Substitutions in a minibinder against an AraC-type arabinose-binding/dimerisation domain-containing protein

The surface covered by this binder consisted of several loops, a short helix and the strand after it, with histidine and tyrosine rings lying among charged, mostly acidic side chains. It belonged to an AraC-type arabinose-binding/dimerisation domain-containing protein from the Microgenomates group.

Target sequence: MKVAKNDAKLITREFTTIYSYPASSKAISAAYIEVKGRHPSGEKEQFIEHDLHVLFYITKGSGTITIENMPYELQEGDVLTIQPGQKYFIEGNISYVVVTSPAYYSEQNEIVAD

Starting minibinder, 76 residues: SEEVEEVFSLDELSEEEAENLKRFIEWLVRKVRKNGRSPEEIEEAVRLVRKKLEEKGLPEKRIEELLKKLRKLMKQ

Predicted starting complex, target first:
């Protein structure tokens, strides 16, 4: 099923713009994210996706993703995956597609702060 | 799952929020059972569910009621 850009939910935060596409099933979903700074925005905050496998495909710019305290440089064309339960945060001037399996739901997400 | 639906009444939340949280709880219960129901796995699941219930604004008495049911489910 096609989801048009106009049907995406636009979420704007201090450093981030998110185009969240409604999932047509619970098996998989996608978003497009533009970061100019840090995501999550809090200096010591990190995400944990407890239930999701997450795939990033970098479409524009560059930055760094830190996964379980290991930094990885990112540039256009790179693919990166995050396993359920891994801490991560991203920073830079960077845009990417996020694919999750199963489909994203916020109740499984946790933000932790050191 | 029918177990989580029967045990957890989440009338304080919207239908979508309740369904999604029950889905997460079901996933946690399955994980704990598959991993042998260790005390460490149970307490981690309880911590996560408590955090989510607090974020949704449920009263503490209500949260403790739900967590008691959750512990029982995970130990079965």
């Amino acid at each position: 099923m096609k989801v048009a850009k106009n049907d995406a939910k636009l979420i704007t935060r201090e450093f981030t713009t998110i185009y969240s596409y409604p999932a047509s099933s619970k098996a998989i979903s996608a978003a497009y994210i533009e970061v100019k700074g840090r995501h999550p925005s809090g200096e010591k905050e990190q995400f944990i996706e407890h239930d999701l496998h997450v795939l990033f495909y970098i479409t524009k710019g560059s930055g760094t993703i830190t996964i379980e305290n290991m930094p990885y440089e990112l540039q256009e064309g790179d693919v990166l995956t995050i396993q359920p339960g891994q801490k991560y945060f991203i920073e830079g001037n960077i845009s990417y597609v996020v694919v999750t399996s199963p489909a994203y739901y916020s109740e499984q997400n946790e933000i932790v702060a050191d | 799952s029918e177990e989580v639906e029967e045990v957890f009444s989440l009338d304080e939340l919207s239908e979508e929020e309740a369904e999604n949280l029950k889905r997460f709880i079901e996933w946690l219960v399955r994980k704990v059972r598959k991993n042998g129901r260790s005390p460490e796995e149970i307490e981690e699941a309880v911590r996560l569910v408590r955090k989510k219930l607090e974020e949704k604004g449920l009263p503490e008495k209500r949260i403790e009621e739900l967590l008691k049911k959750l512990r029982k489910l995970m130990k079965q």

The binder met this surface with its second and third helices. Every structure and effect described here came from computational prediction, not from measurement. Each design was compared with its parent, the best design up to that point.

1. The substitutions p.Glu19Ser/p.Leu48Gly/p.Lys51Gly changed both helices. Binder Glu19 had formed a salt bridge with target Lys26, Leu48 had rested on target His50, and Lys51 had paired with target Glu110 and hydrogen-bonded to the Ile111 backbone. In summary, the prediction was a large setback. No reliable pose emerged, and the parent stayed. Lost contacts and glycine's tendency to loosen helices may both have contributed.

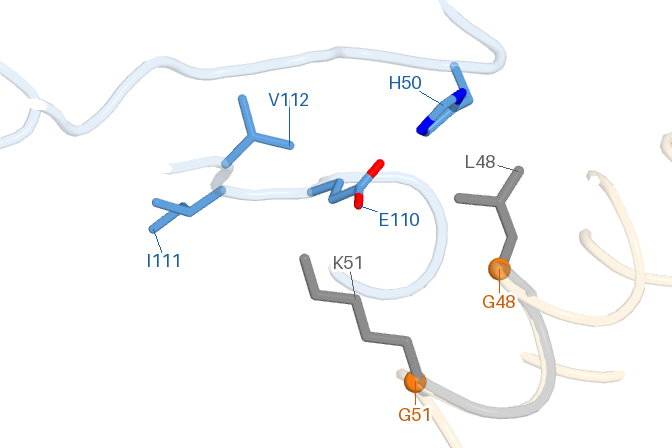
Binder p.Leu48Gly/p.Lys51Gly laid onto the parent's pose, with old side chains gray, new ones orange, and target His50, Glu110, Ile111 and Val112 blue. These views use one predicted model apiece and draw its polar contacts as dashes; the text counts only contacts that most of the models share.

2. In helix 2, p.Arg23Phe/p.Phe24Leu replaced an arginine lying against target Lys26 and Tyr105 and a phenylalanine touching His50, Tyr105, Glu107 and Gln108. Against the parent, the computed outcome was positive for binding. Binder Phe23 met target Pro102 and Tyr105, Leu24 kept Tyr105 and Gln108, and binder Asn20 gained a hydrogen bond to Glu107. Either substitution could have improved the fit, and both were carried forward.

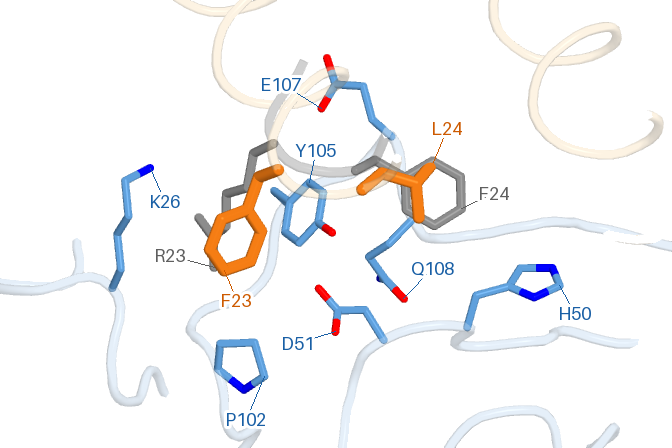
Binder p.Arg23Phe/p.Phe24Leu with target Lys26, His50, Pro102, Tyr105, Glu107 and Gln108.

3. In helix 3, p.Lys52Ser shortened a lysine that had leaned on target Glu107 and hydrogen-bonded to the Asn109 backbone. If this change were made, binding would be expected to suffer severely. The binder could not be placed with confidence, and Lys52 stayed. Serine was perhaps too small and polar to replace the packing against Glu107.

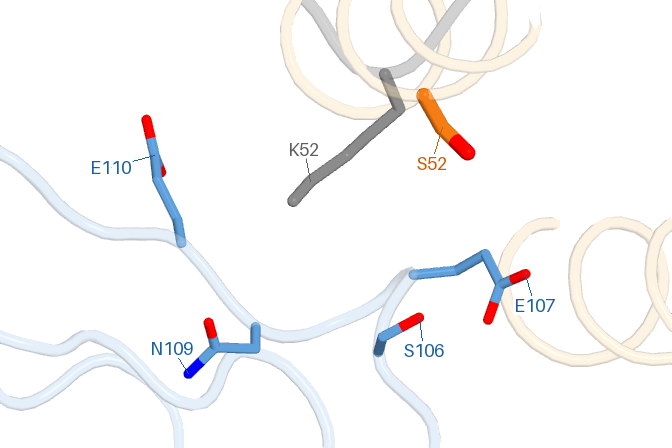
Binder p.Lys52Ser with target Ser106, Glu107, Asn109 and Glu110.

4. The substitution p.Trp27Phe changed a helix 2 residue that had covered target His50 and Asp51 and donated a hydrogen bond to the latter. It enhanced predicted affinity and entered the parent. Binder Phe27 touched both residues without that bond, suggesting that the bond was dispensable and the smaller ring fitted this loop better.

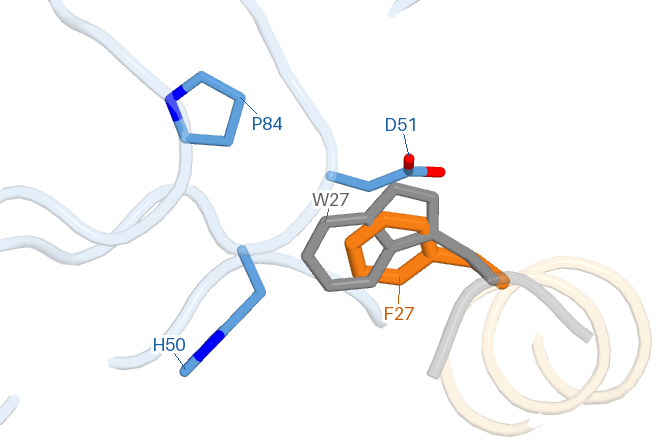
Binder p.Trp27Phe with target His50, Asp51 and Pro84.

5. Next, p.Phe27Leu exchanged that ring, which lay on target His50 and Asp51, for a branched aliphatic side chain. The modelled interface bound worse, so Phe27 stayed. Leu27 reached only Asp51, while binder Phe23 lost target Pro102 and binder Leu24 lost Tyr105. Leucine probably lacked the reach and flat face needed to lie against the histidine.

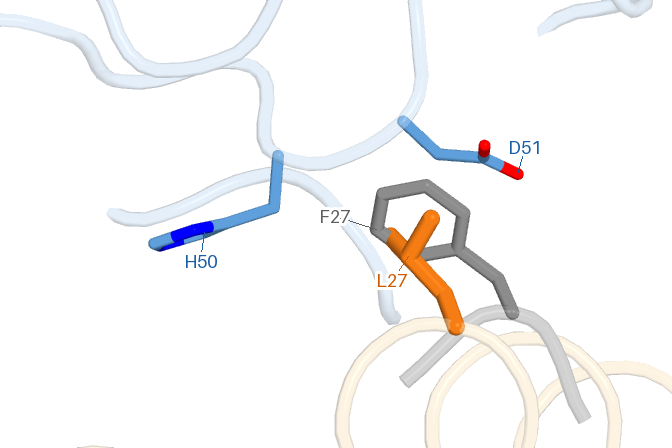
Binder p.Phe27Leu with target His50 and Asp51.

6. In helix 2, p.Leu21Ile/p.Phe23Ile replaced a leucine that had grazed target Glu107 and a phenylalanine that by then contacted Lys26, Pro102 and Tyr105. The prediction amounted to a neutral change, and the parent stood. Binder Ile21 settled against Glu107, Ile23 kept only Tyr105, and Leu24 lost its Tyr105 contact. A ring at position 23 seemed unnecessary, unless Ile21 compensated.

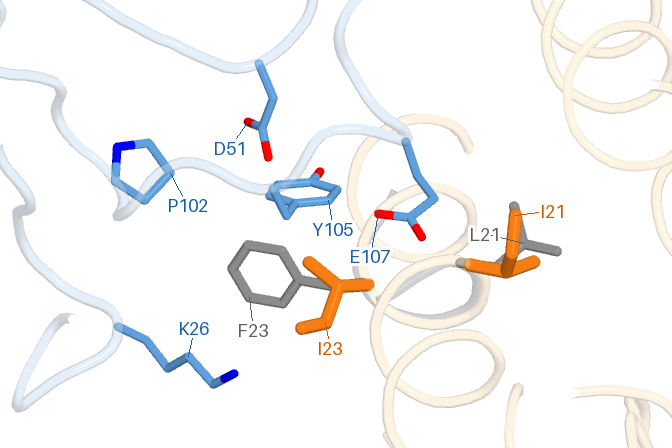
Binder p.Leu21Ile/p.Phe23Ile with target Lys26, Asp51, Pro102, Tyr105 and Glu107.

7. The design p.Phe8Ile/p.Phe23Arg/p.Glu55Lys changed the same ring on target Lys26, Pro102 and Tyr105, along with binder Phe8 in a loop and Glu55 in helix 3, neither in steady contact. The computed outcome was positive for binding, and all three were carried forward. Binder Arg23 lay on Tyr105 and hydrogen-bonded to the target's Ala103 backbone, while Ile8 and Lys55 found no lasting partner. Binder Leu24 traded Tyr105 for target Glu107, which lost its hydrogen bond from Asn20 and its packing with Lys56. The new backbone bond may have helped, but its effect was not isolated.

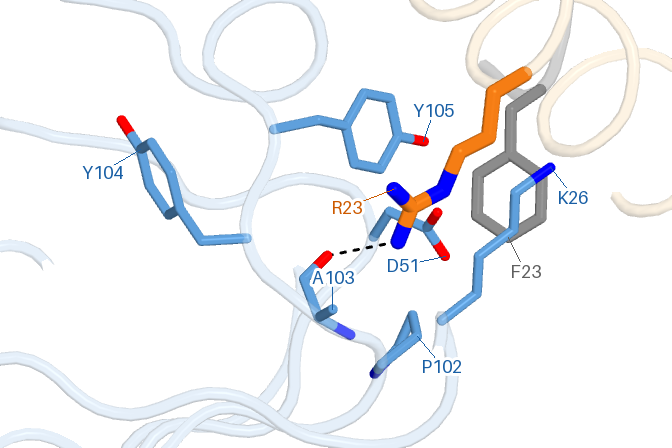
Binder p.Phe23Arg with target Lys26, Asp51, Pro102, Ala103, Tyr104 and Tyr105.

8. Before p.Leu24Phe/p.Arg47Glu/p.Leu48Ala, binder Leu24 had touched target Glu107 and Gln108, Arg47 had formed a salt bridge with Glu110, and Leu48 had contacted His50 and Glu110. With these substitutions, binding was predicted to be badly compromised, and none was kept. Phe24 retained the leucine's partners, but Glu47 and Ala48 disengaged, and binder Lys51 lost target Glu110 and Ile111. Binder Glu19 gained packing with target Lys26, and Arg30 a salt bridge with Asp51. Placing an acid near Glu110 while removing hydrophobic bulk plausibly loosened helix 3 from the target.

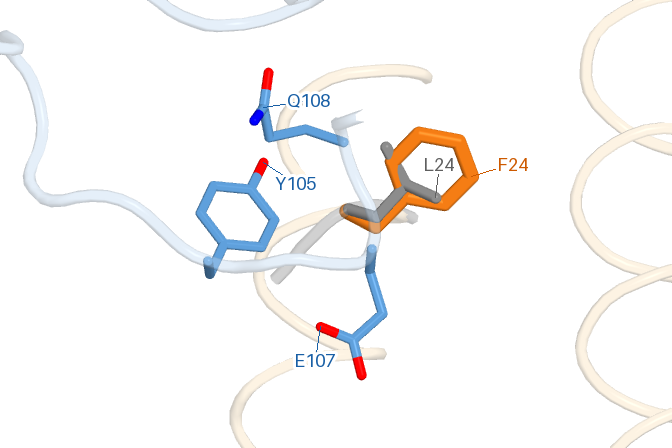
Binder p.Leu24Phe with target Tyr105, Glu107 and Gln108.

9. Made alone, p.Leu24Phe replaced the leucine beside target Glu107 and Gln108. It reduced predicted affinity, and Leu24 stayed. The ring added contacts with target His50 and Tyr105, and binder Lys52 gained a hydrogen bond to the Ser106 backbone, so the contacts did not explain the decline. Its smaller size than in design 8 implicated the helix 3 substitutions in that earlier loss.

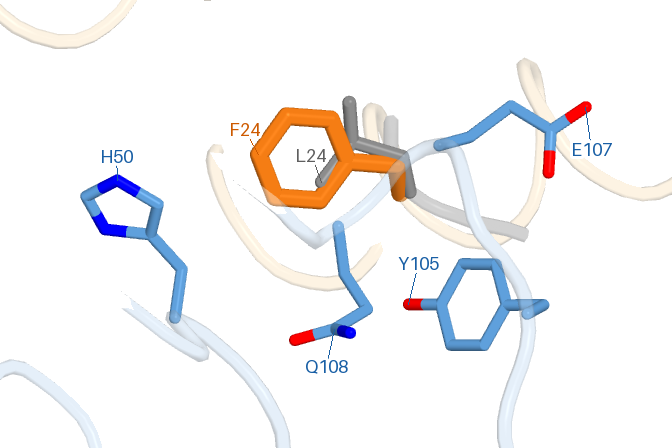
Binder p.Leu24Phe with target His50, Tyr105, Glu107 and Gln108.

10. In helix 4, p.Lys68Glu reversed the charge of a residue with no regular target contact. The modelled interface bound about as well as before, and the parent was retained. Glu68 also stayed clear of the target, probably too far away for its charge to matter.

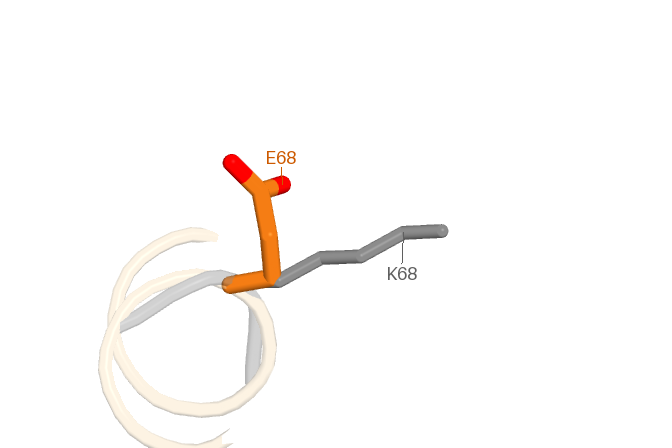
Binder p.Lys68Glu, with no target residue near enough to draw.

11. The design p.Phe27Asn/p.Leu48Thr put polar groups in place of the ring on target His50 and Asp51 and the leucine on His50 and Glu110. Overall, it was a large predicted setback and was dropped. Asn27 touched Asp51 and hydrogen-bonded to the His50 backbone, while Thr48 touched His50 and hydrogen-bonded to Glu110. Binder Leu24 moved from target Glu107 to His50, and Asn20 regained its bond to Glu107. Binder Arg23 lost Ala103 and approached the similarly charged target Lys26. The new hydrogen bonds presumably could not repay the loss of hydrophobic surface and the cost of stripping water from polar groups.

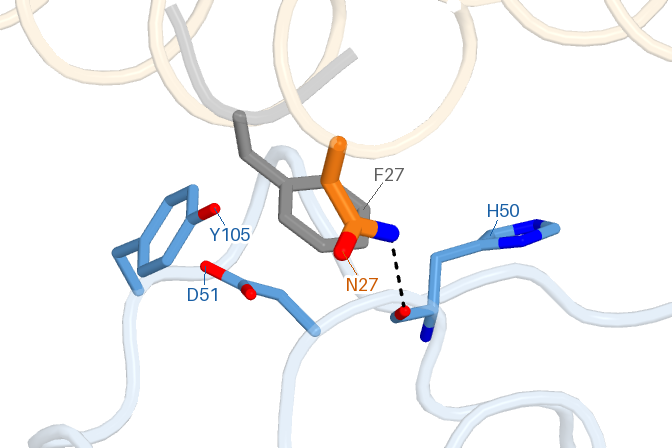
Binder p.Phe27Asn with target His50, Asp51 and Tyr105.

12. In helix 2, p.Glu17Asp shortened an acid that had only brushed target Glu107. The computed outcome was flat for binding, leaving the parent in place. Asp17 sat near the like charge of Glu107, and binder Arg23 gained contact with target Lys26. Any repulsion at this edge was apparently small or offset.

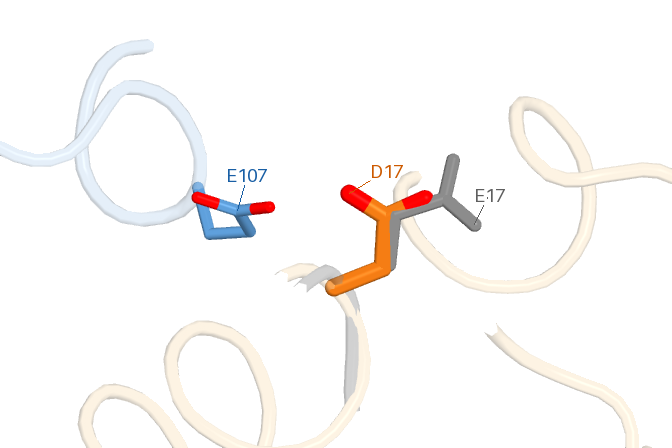
Binder p.Glu17Asp with target Glu107.

13. The pair p.Leu24Phe/p.Lys52Val replaced the leucine on target Glu107 and Gln108 and a lysine that lay against Glu107 and hydrogen-bonded to the Glu107 and Asn109 backbones. If both were made, binding would be expected to remain much the same, and neither was adopted. Phe24 again added His50 and Tyr105, Val52 and binder Lys56 packed against Glu107, and binder Leu48 lost target Glu110. Since Phe24 alone had been unfavorable, valine seemed to compensate. Set beside the serine result in an earlier parent, this suggested that nonpolar packing at position 52 mattered more than the backbone bonds.

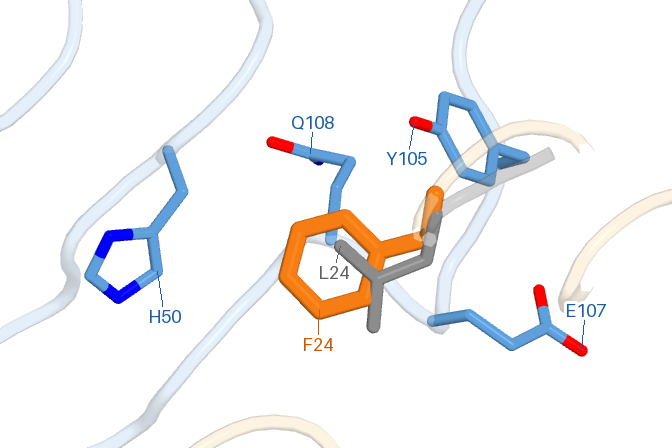
Binder p.Leu24Phe beside target His50, Tyr105, Glu107 and Gln108.

14. Before p.Arg23Tyr/p.Leu24Met/p.Leu48His, binder Arg23 had engaged target Ala103 and Tyr105, Leu24 had met Glu107 and Gln108, and Leu48 had met His50 and Glu110. The substitutions greatly reduced predicted affinity and were discarded. Without a dependable pose, the cause remained unclear, although a polar ring at position 48 may have fitted poorly.

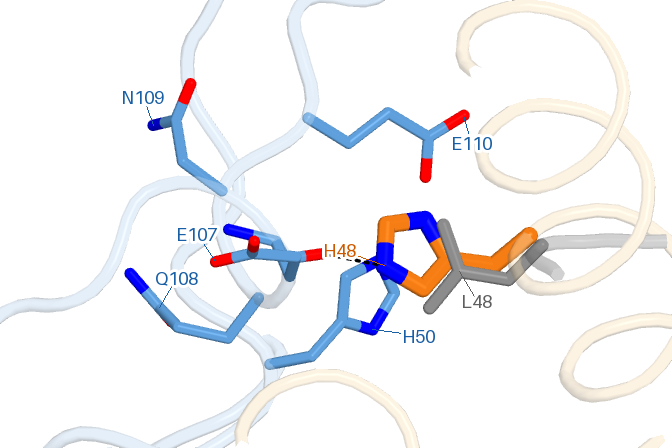
Binder p.Leu48His with target His50, Glu107, Gln108, Asn109 and Glu110.

15. In helix 2, p.Asn35Arg added positive charge at a position lacking steady target contact. The modelled interface bound much as before, and Asn35 stayed. The arginine found no partner either, which likely explained its lack of effect.

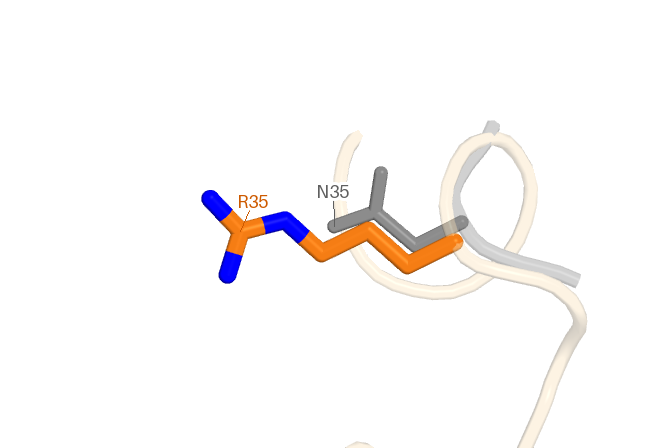
Binder p.Asn35Arg, with no target residue close enough to show.

16. In helix 3, p.Glu40Ala removed an acid that had no consistent target partner. The predicted result was a neutral change, and the parent was kept. Ala40 likewise made no lasting contact, suggesting that the position contributed little to the interface.

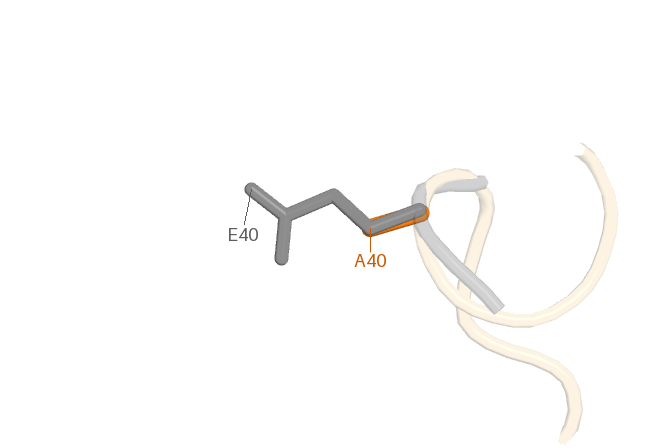
Binder p.Glu40Ala, with no target residue within drawing range.

The best design overall was design 7, which differed from the start by p.Phe8Ile/p.Phe24Leu/p.Trp27Phe/p.Glu55Lys, position 23 having returned to arginine. Its predicted binding was far better than that of the starting binder, and its interface was modelled with confidence.

Final sequence: SEEVEEVISLDELSEEEAENLKRLIEFLVRKVRKNGRSPEEIEEAVRLVRKKLEKKGLPEKRIEELLKKLRKLMKQ

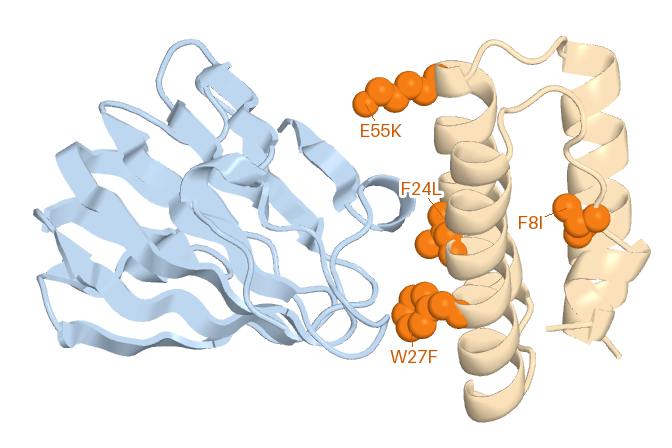
The whole final complex, with the target pale blue, the binder pale orange, and side chains that differ from the start as orange spheres.

For this target, the predictions favored hydrophobic side chains of well-matched size, bordered by positive charges. On binder helix 2, they preferred phenylalanine at position 27, against target His50 and Asp51, over tryptophan or leucine. At position 24, beside target Glu107 and Gln108, they preferred leucine to phenylalanine. Position 23, on target Tyr105, was more tolerant, with arginine also reaching the target backbone.

On helix 3, the favored design kept Leu48 on target His50 and Glu110, Arg47 and Lys51 paired with Glu110, and Lys52 and Lys56 at Glu107. Position 52 accepted valine alongside Phe24. Every design that replaced Leu48 was predicted to bind far worse, although each carried other substitutions too. The predictions argued against serine at position 52 and, less directly, against polar replacements around His50 or loss of the positive charges facing Glu110. Single substitutions away from the interface brought no predicted gain.